Student: The target is a DUF86 domain-containing protein from Cyanophyceae.

Target sequence: MRREALKRLLDAFEAIKAIERFIENCTLDHYLDDELIQSAVERKFEIIGEALKRALEADPSVLTIIPDLHRIVGTRNRIIHVYEAVDQLILWDSIQNDLPGLKSSLLAVLEKDPPTT

Starting binder: SLKKEIEELIAAIRKTIDEILEQVKAALEAGKPGLAKNLMERVSGFEDIIAEKEKADESEYEEIIELLKELLEAAKLDYSLSVKQNAIDAAQ

Backbone model:
Amino acid sequence: MRREALKRLLDAFEAIKAIERFIENCTLDHYLDDELIQSAVERKFEIIGEALKRALEADPSVLTIIPDLHRIVGTRNRIIHVYEAVDQLILWDSIQNDLPGLKSSLLAVLEKDPPTT
Amino acid sequence: SLKKEIEELIAAIRKTIDEILEQVKAALEAGKPGLAKNLMERVSGFEDIIAEKEKADESEYEEIIELLKELLEAAKLDYSLSVKQNAIDAAQ
Repeated sequence: MRREALKRLLDAFEAIKAIERFIENCTLDHYLDDELIQSAVERKFEIIGEALKRALEADPSVLTIIPDLHRIVGTRNRIIHVYEAVDQLILWDSIQNDLPGLKSSLLAVLEKDPPTT
Repeated sequence: SLKKEIEELIAAIRKTIDEILEQVKAALEAGKPGLAKNLMERVSGFEDIIAEKEKADESEYEEIIELLKELLEAAKLDYSLSVKQNAIDAAQ
């Protein structure tokens, strides 16, 4: 895999870990009432989407290694596009149901082919 | 016709809004005021977009159809996720 793509995948992996730290002790109802946590999570989720898009642009083989890529990028567009505001319920669902699988796929790639020494 | 397709999409979104409003009531009864508030904000956003797009010129119909399809998909997802979230504590 091209090193530029691996660097973008590392950025996505680090952003997932940041989200996990931000919500470590949150229930959904706490998250939906906490604009500070929401803003932090939104920013990291945007970083993930952009990093995956850039990685795919740099190396198309990213799509075959990370099968959930198109869903993650599509979900970002729905969050932003439909309301000009982020749908926090949909974002929470993506965090709970999409990010763990994505994190595992990223870790497997990055352990095999680290972007830096 | 494109106008008929727009009318059908709006009707489907309004039906989904009614279903979401049932979930708002369920969320309040389940002690989930954050979920209820979030869903009401979503409903308000859907209603505002529908009201704006009902007034559009025929020249905008193709663009509006694509927007309304995305809006319907988002509304259905809000509904299904709200049903899931309201069911989590029902097992207690």

All structures and binding outcomes here come from computational prediction, not measurement.

The first round makes the binder replacements K32E and L81G. K32 grazes target D29, while L81 rests against target L89, I90 and D93. Is the pair predicted to enhance affinity, reduce it or be neutral?

Tutor: To reduce it greatly, and no reliable pose emerges. Glycine probably strips away hydrophobic contact and loosens the helix, while glutamate may repel target D29.

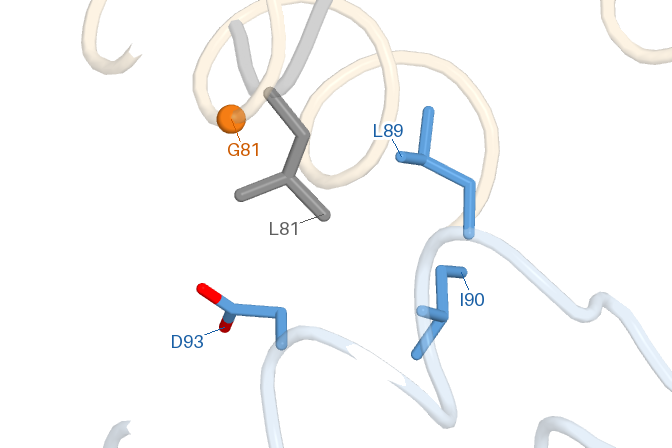
L81G laid onto the parent's pose near target L89, I90 and D93, with the old side chain gray, the new orange and target residues blue. Throughout, dashed lines are the polar contacts of just the one model drawn; the text goes by what most predictions agree on, which may be fewer bonds.

Student: Next come G34R and Q85V. G34's backbone hydrogen-bonds to target D29, and Q85 touches target L28. Relative to the parent sequence, should they raise or lower binding?

Tutor: Lower it sharply, most likely. V85 still touches target L28, and R34 forms salt bridges with target D29 and D33. But the backbone bonds from binder 34 and 35 to D29 vanish, perhaps outweighing the new charge pairs.

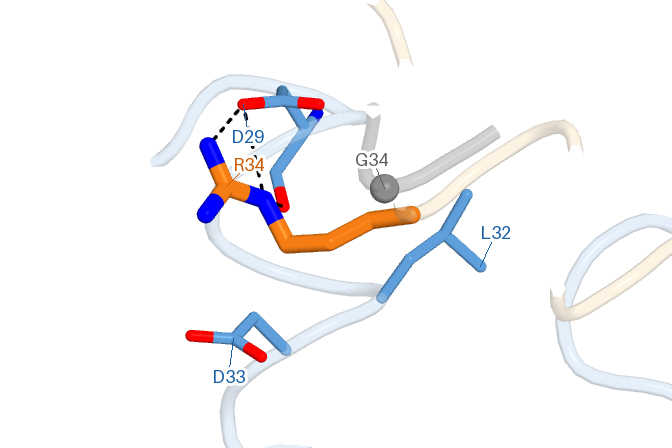
G34R beside target D29, L32 and D33.

Student: R42 hydrogen-bonds to target Y83 and pairs with target D87, and F46 leans on Y83. What's the verdict on R42I with F46M?

Tutor: Unfavourable, with much weaker predicted binding and no trustworthy pose. Isoleucine cannot supply arginine's polar bonds, though losing the aromatic ring may also matter.

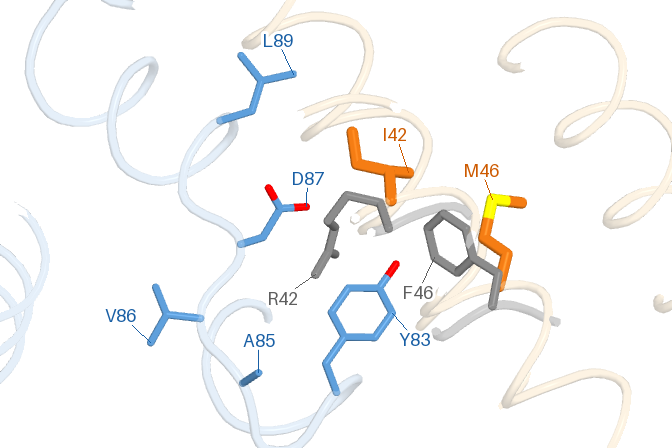
R42I and F46M laid onto the parent's pose near target Y83 and D87.

Student: L35 touches target L32 and L89, and its backbone bonds to target D29. E73 has no lasting contact. With L35F and E73L, is binding stronger or weaker?

Tutor: Far weaker, in the prediction. F35 keeps the same partners and L73 finds none. Binder K37 loses its salt bridge to target D33, but the contacts hardly explain so large a drop.

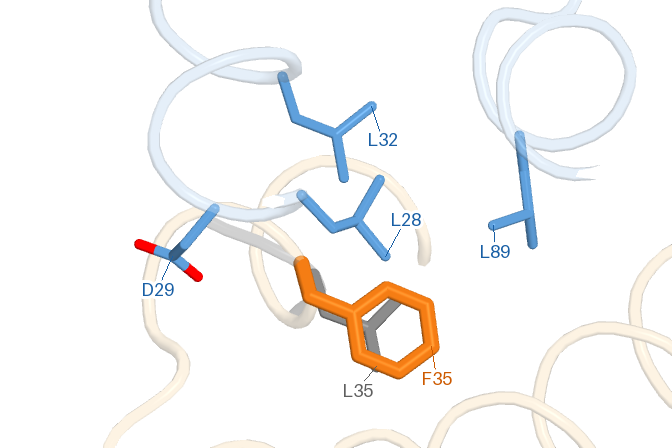
L35F among target L28, D29, L32 and L89.

Student: Would L71D with E73Q hurt the binder's grip? L71 lies against target Y83, and E73 has no regular partner.

Tutor: Yes, they are expected to weaken it. D71 leaves Y83 and only brushes target H81, while Q73 stays unengaged. A short, charged side chain probably covers that ring poorly.

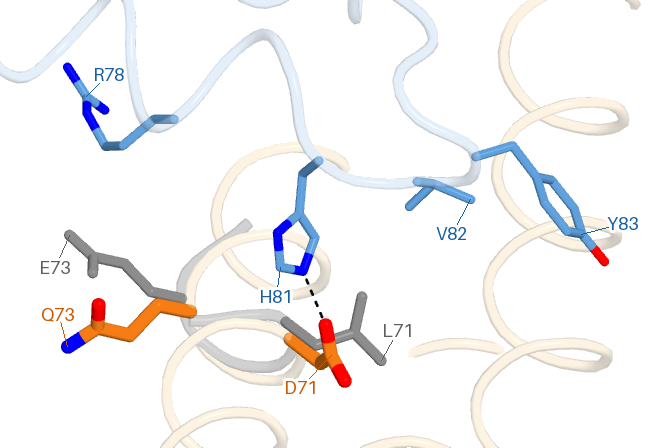
L71D and E73Q near target H81, V82 and Y83.

Student: D78 sits near the like-charged target D87, and L81 covers target L89, I90 and D93. How does D78F with L81P compare with the parent sequence?

Tutor: Its predicted affinity falls far short, with no dependable pose. Proline probably disrupts the binder's third helix, masking any benefit from removing the charge.

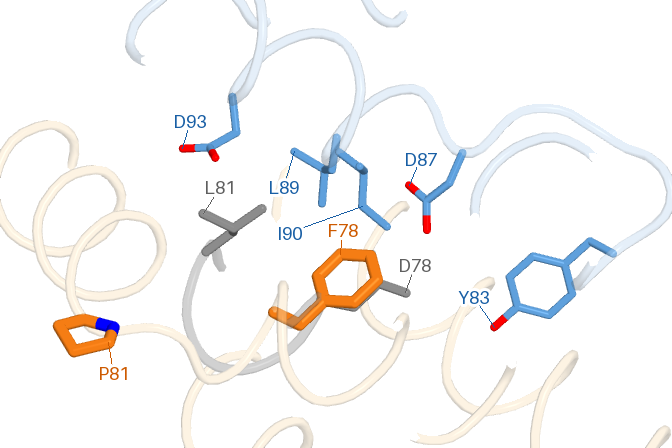
D78F and L81P near target D87, L89, I90 and D93.

Student: L71I and L81H change the leucines facing target Y83 and the target's L89–I90 patch. How would you categorise them?

Tutor: Strongly affinity-reducing, as modelled. The binder shifts: H81 hydrogen-bonds to target D93 but leaves I90, and I71 only skims target V82. New hydrogen bonds elsewhere apparently cannot make up for losing both backbone bonds to target D29.

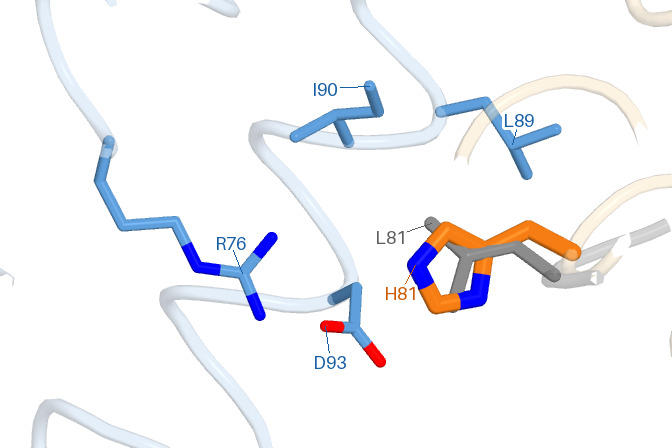
L81H beside target R76, L89, I90 and D93.

Student: Now K37G, R42Q, L71K and L81M. The old residues meet target D33, Y83 and D87, Y83 again, and the L89–I90 patch, respectively. Would binding rise or fall?

Tutor: It would most likely fall steeply, and the pose is uncertain. Two salt-bridging residues and two leucines go at once, so none can be singled out.

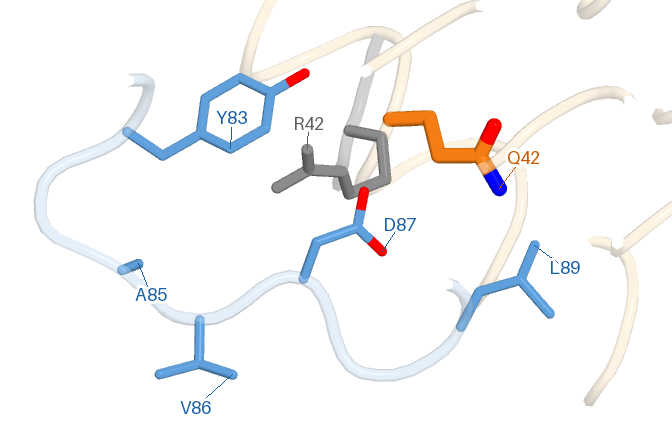
R42Q laid onto the parent's pose near target Y83 and D87.

Student: What's the verdict on L39A with D78L? L39 just reaches target L89, and D78 neighbours target D87.

Tutor: Very unfavourable for predicted binding, with no convincing placement. Leucine may be a poor neighbour for target D87, or L39 may support the binder's fold.

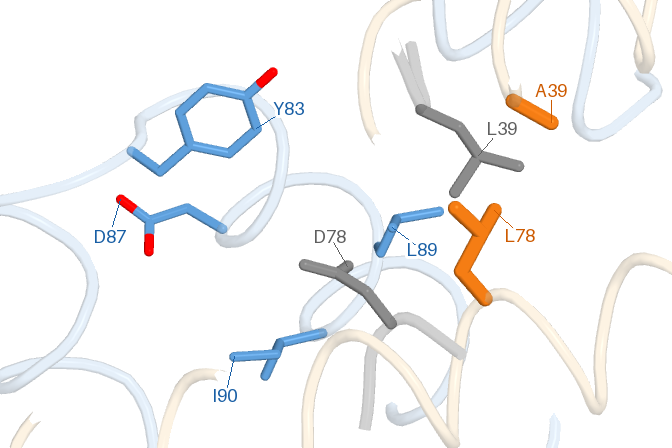
D78L and L39A near target Y83, D87, L89 and I90.

Student: F46 touches target Y83, and K84 forms a salt bridge with target D93. Stronger or weaker with F46Q and K84T?

Tutor: Much weaker, by prediction, and the model settles on no pose. Threonine cannot replace the charge pair, and glutamine offers less hydrophobic surface, so either could contribute.

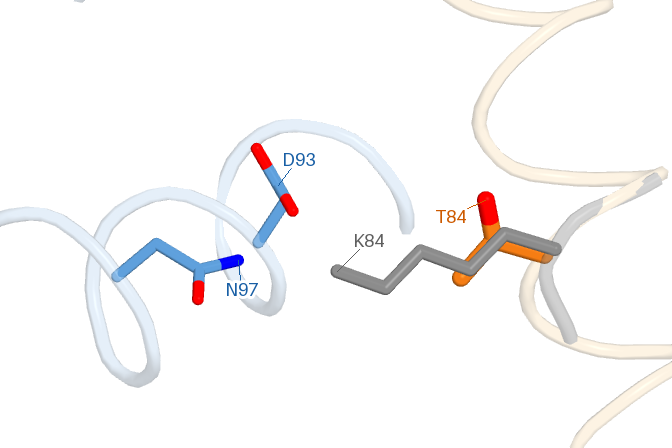
K84T laid onto the parent's pose near target D93 and N97.

Student: Would R42P, F46M, L81I and K84I hurt the grip? The first two positions face target Y83, and the others meet target D93.

Tutor: Yes, the predicted loss is large, with no credible pose. Proline probably distorts the second helix, and the charges facing target D87 and D93 both disappear.

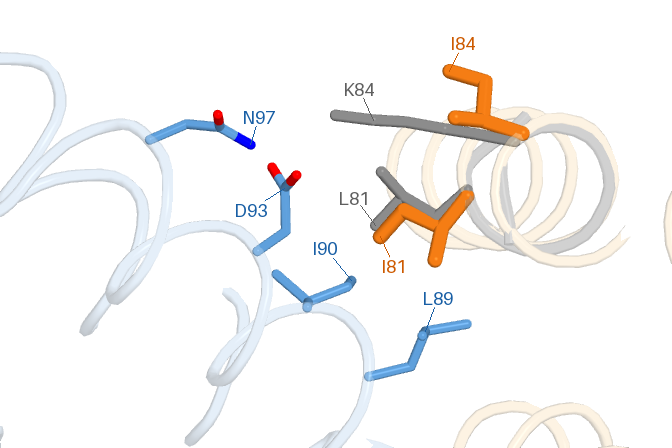
L81I and K84I laid onto the parent's pose near target L89, I90, D93 and N97.

Student: How does G34A with L81F compare with the parent sequence? G34 bonds to target D29 through its backbone, and L81 lies on target L89, I90 and D93.

Tutor: It falls short in predicted affinity. F81 keeps leucine's partners without adding any. A34 touches target D29, but both backbone bonds to it are lost, which may explain the decline.

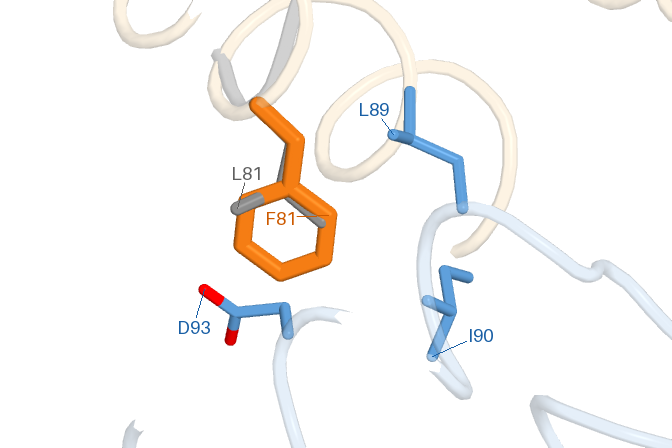
L81F against target L89, I90 and D93.

Student: Categorise G34N with N38F. G34 has that backbone bond to target D29, and N38 touches target L32.

Tutor: Affinity-enhancing, the model predicts, so this becomes the parent sequence. Unlike arginine or alanine, N34 preserves the backbone bonds, and it adds hydrogen bonds to target D29. F38 spreads across target L32, D87, Q88 and L89. Either could drive the gain, which comes despite losing binder K37's salt bridge.

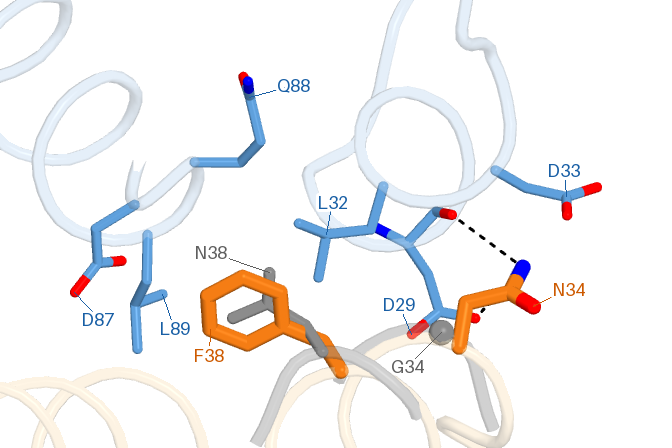
N38F and G34N among target D29, L32, D33, D87, Q88 and L89.

Student: Should K32R, P33G, L35I and L39M raise or lower binding? K32 and P33 skim target D29, L35 holds target D29, L32 and L89, and L39 grazes L89.

Tutor: Lower it greatly, most likely. R32 and G33 remain marginal, and M39 has no lasting contact. I35 keeps its backbone bond but trades target L89 for L28. Leucine's shape may matter here, although glycine could also loosen the helix.

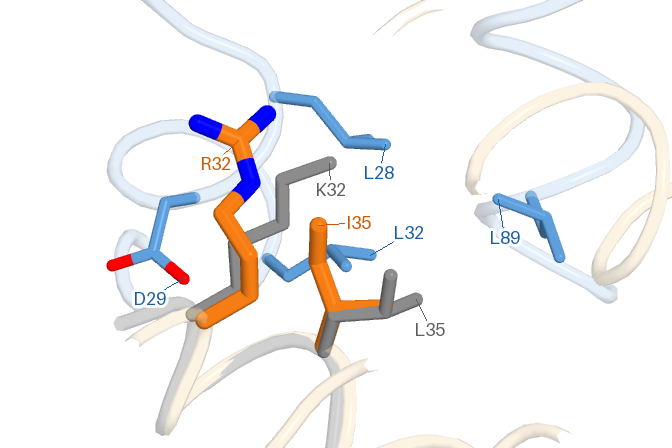
L35I and K32R near target L28, D29, L32 and L89.

Student: E70 makes no stable contact, and Q85 touches target L28. What's the verdict on E70I with Q85Y?

Tutor: Favourable: predicted binding improves, and both join the parent sequence. I70 meets target V82. Y85 spans target L28, L89, W92 and D93, and hydrogen-bonds to D93. Both plausibly bury more hydrophobic surface, with tyrosine reaching partners that valine missed.

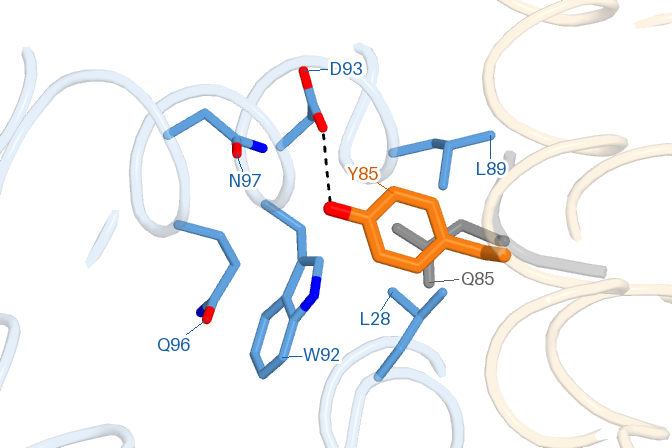
Q85Y among target L28, L89, W92 and D93.

Student: Stronger or weaker with L28K, K32M, D78N and L81Y? Binder L28 has no regular contact, K32 grazes target D29, D78 faces target D87, and L81 covers target L89, I90 and D93.

Tutor: Stronger, as computed, and all four are kept. K28 remains unengaged, while M32 settles against target D29. N78 turns a likely repulsion into a hydrogen bond with target D87. Y81 retains leucine's contacts and hydrogen-bonds to target R76 and D93, which phenylalanine's ring cannot do. Binder K84 and Y85 also gain bonds to target N97. The added polar pairing probably helps, but no replacement is isolated.

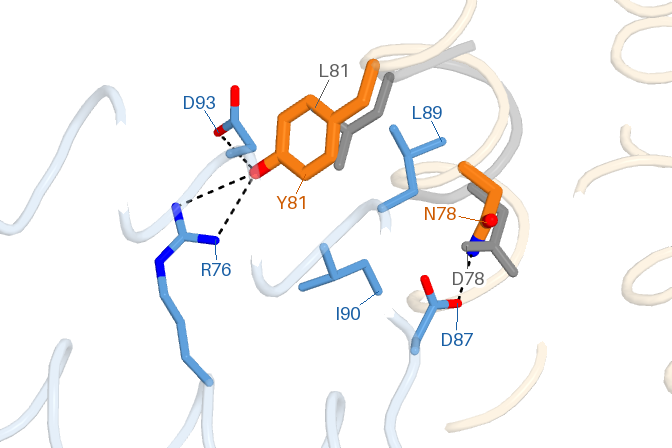
L81Y and D78N among target R76, D87, L89, I90 and D93.

Student: Which design is best overall?

Tutor: That one, with a confidently modelled interface and far better predicted binding than the start.

Final binder: SLKKEIEELIAAIRKTIDEILEQVKAAKEAGMPNLAKFLMERVSGFEDIIAEKEKADESEYEEIIELLKILLEAAKLNYSYSVKYNAIDAAQ

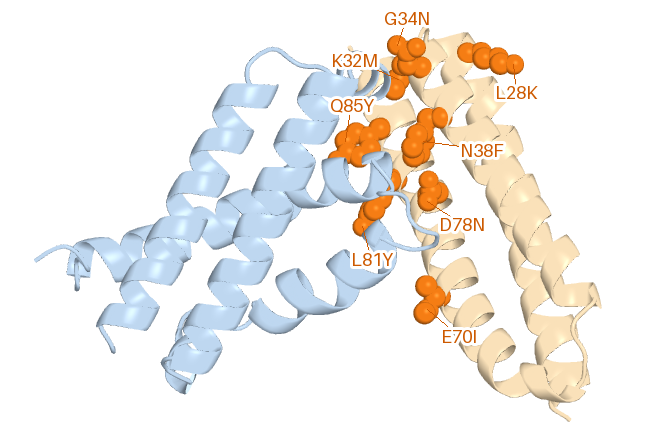
The final complex, with the target pale blue, the binder pale orange and side chains that differ from the start as orange spheres.

Student: What does this target want from a binder?

Tutor: The predictions favor hydrophobic cover edged with hydrogen bonds, though replacements always came in groups, so individual preferences are inferred.

On the binder's second helix, they favor asparagine at 34 and leucine at 35, both with backbone bonds to target D29. Phenylalanine at 38 covers target L32 and L89, and arginine at 42 pairs with target D87. Binder I49, L67, I70 and L71 give target V82 and Y83 nonpolar neighbours.

On the third helix, they favor leucine at 77 against target I79 and I90, and neutral, polar asparagine at 78 beside target D87. Tyrosines at 81 and 85 cover hydrophobic surface while bonding to target D93, which lysine at 84 also holds.

They argue against proline or glycine at these helical contacts, charge at 71, and giving up the positive charges at 42 and 84. Even new salt bridges appear a poor trade for the backbone bonds to target D29.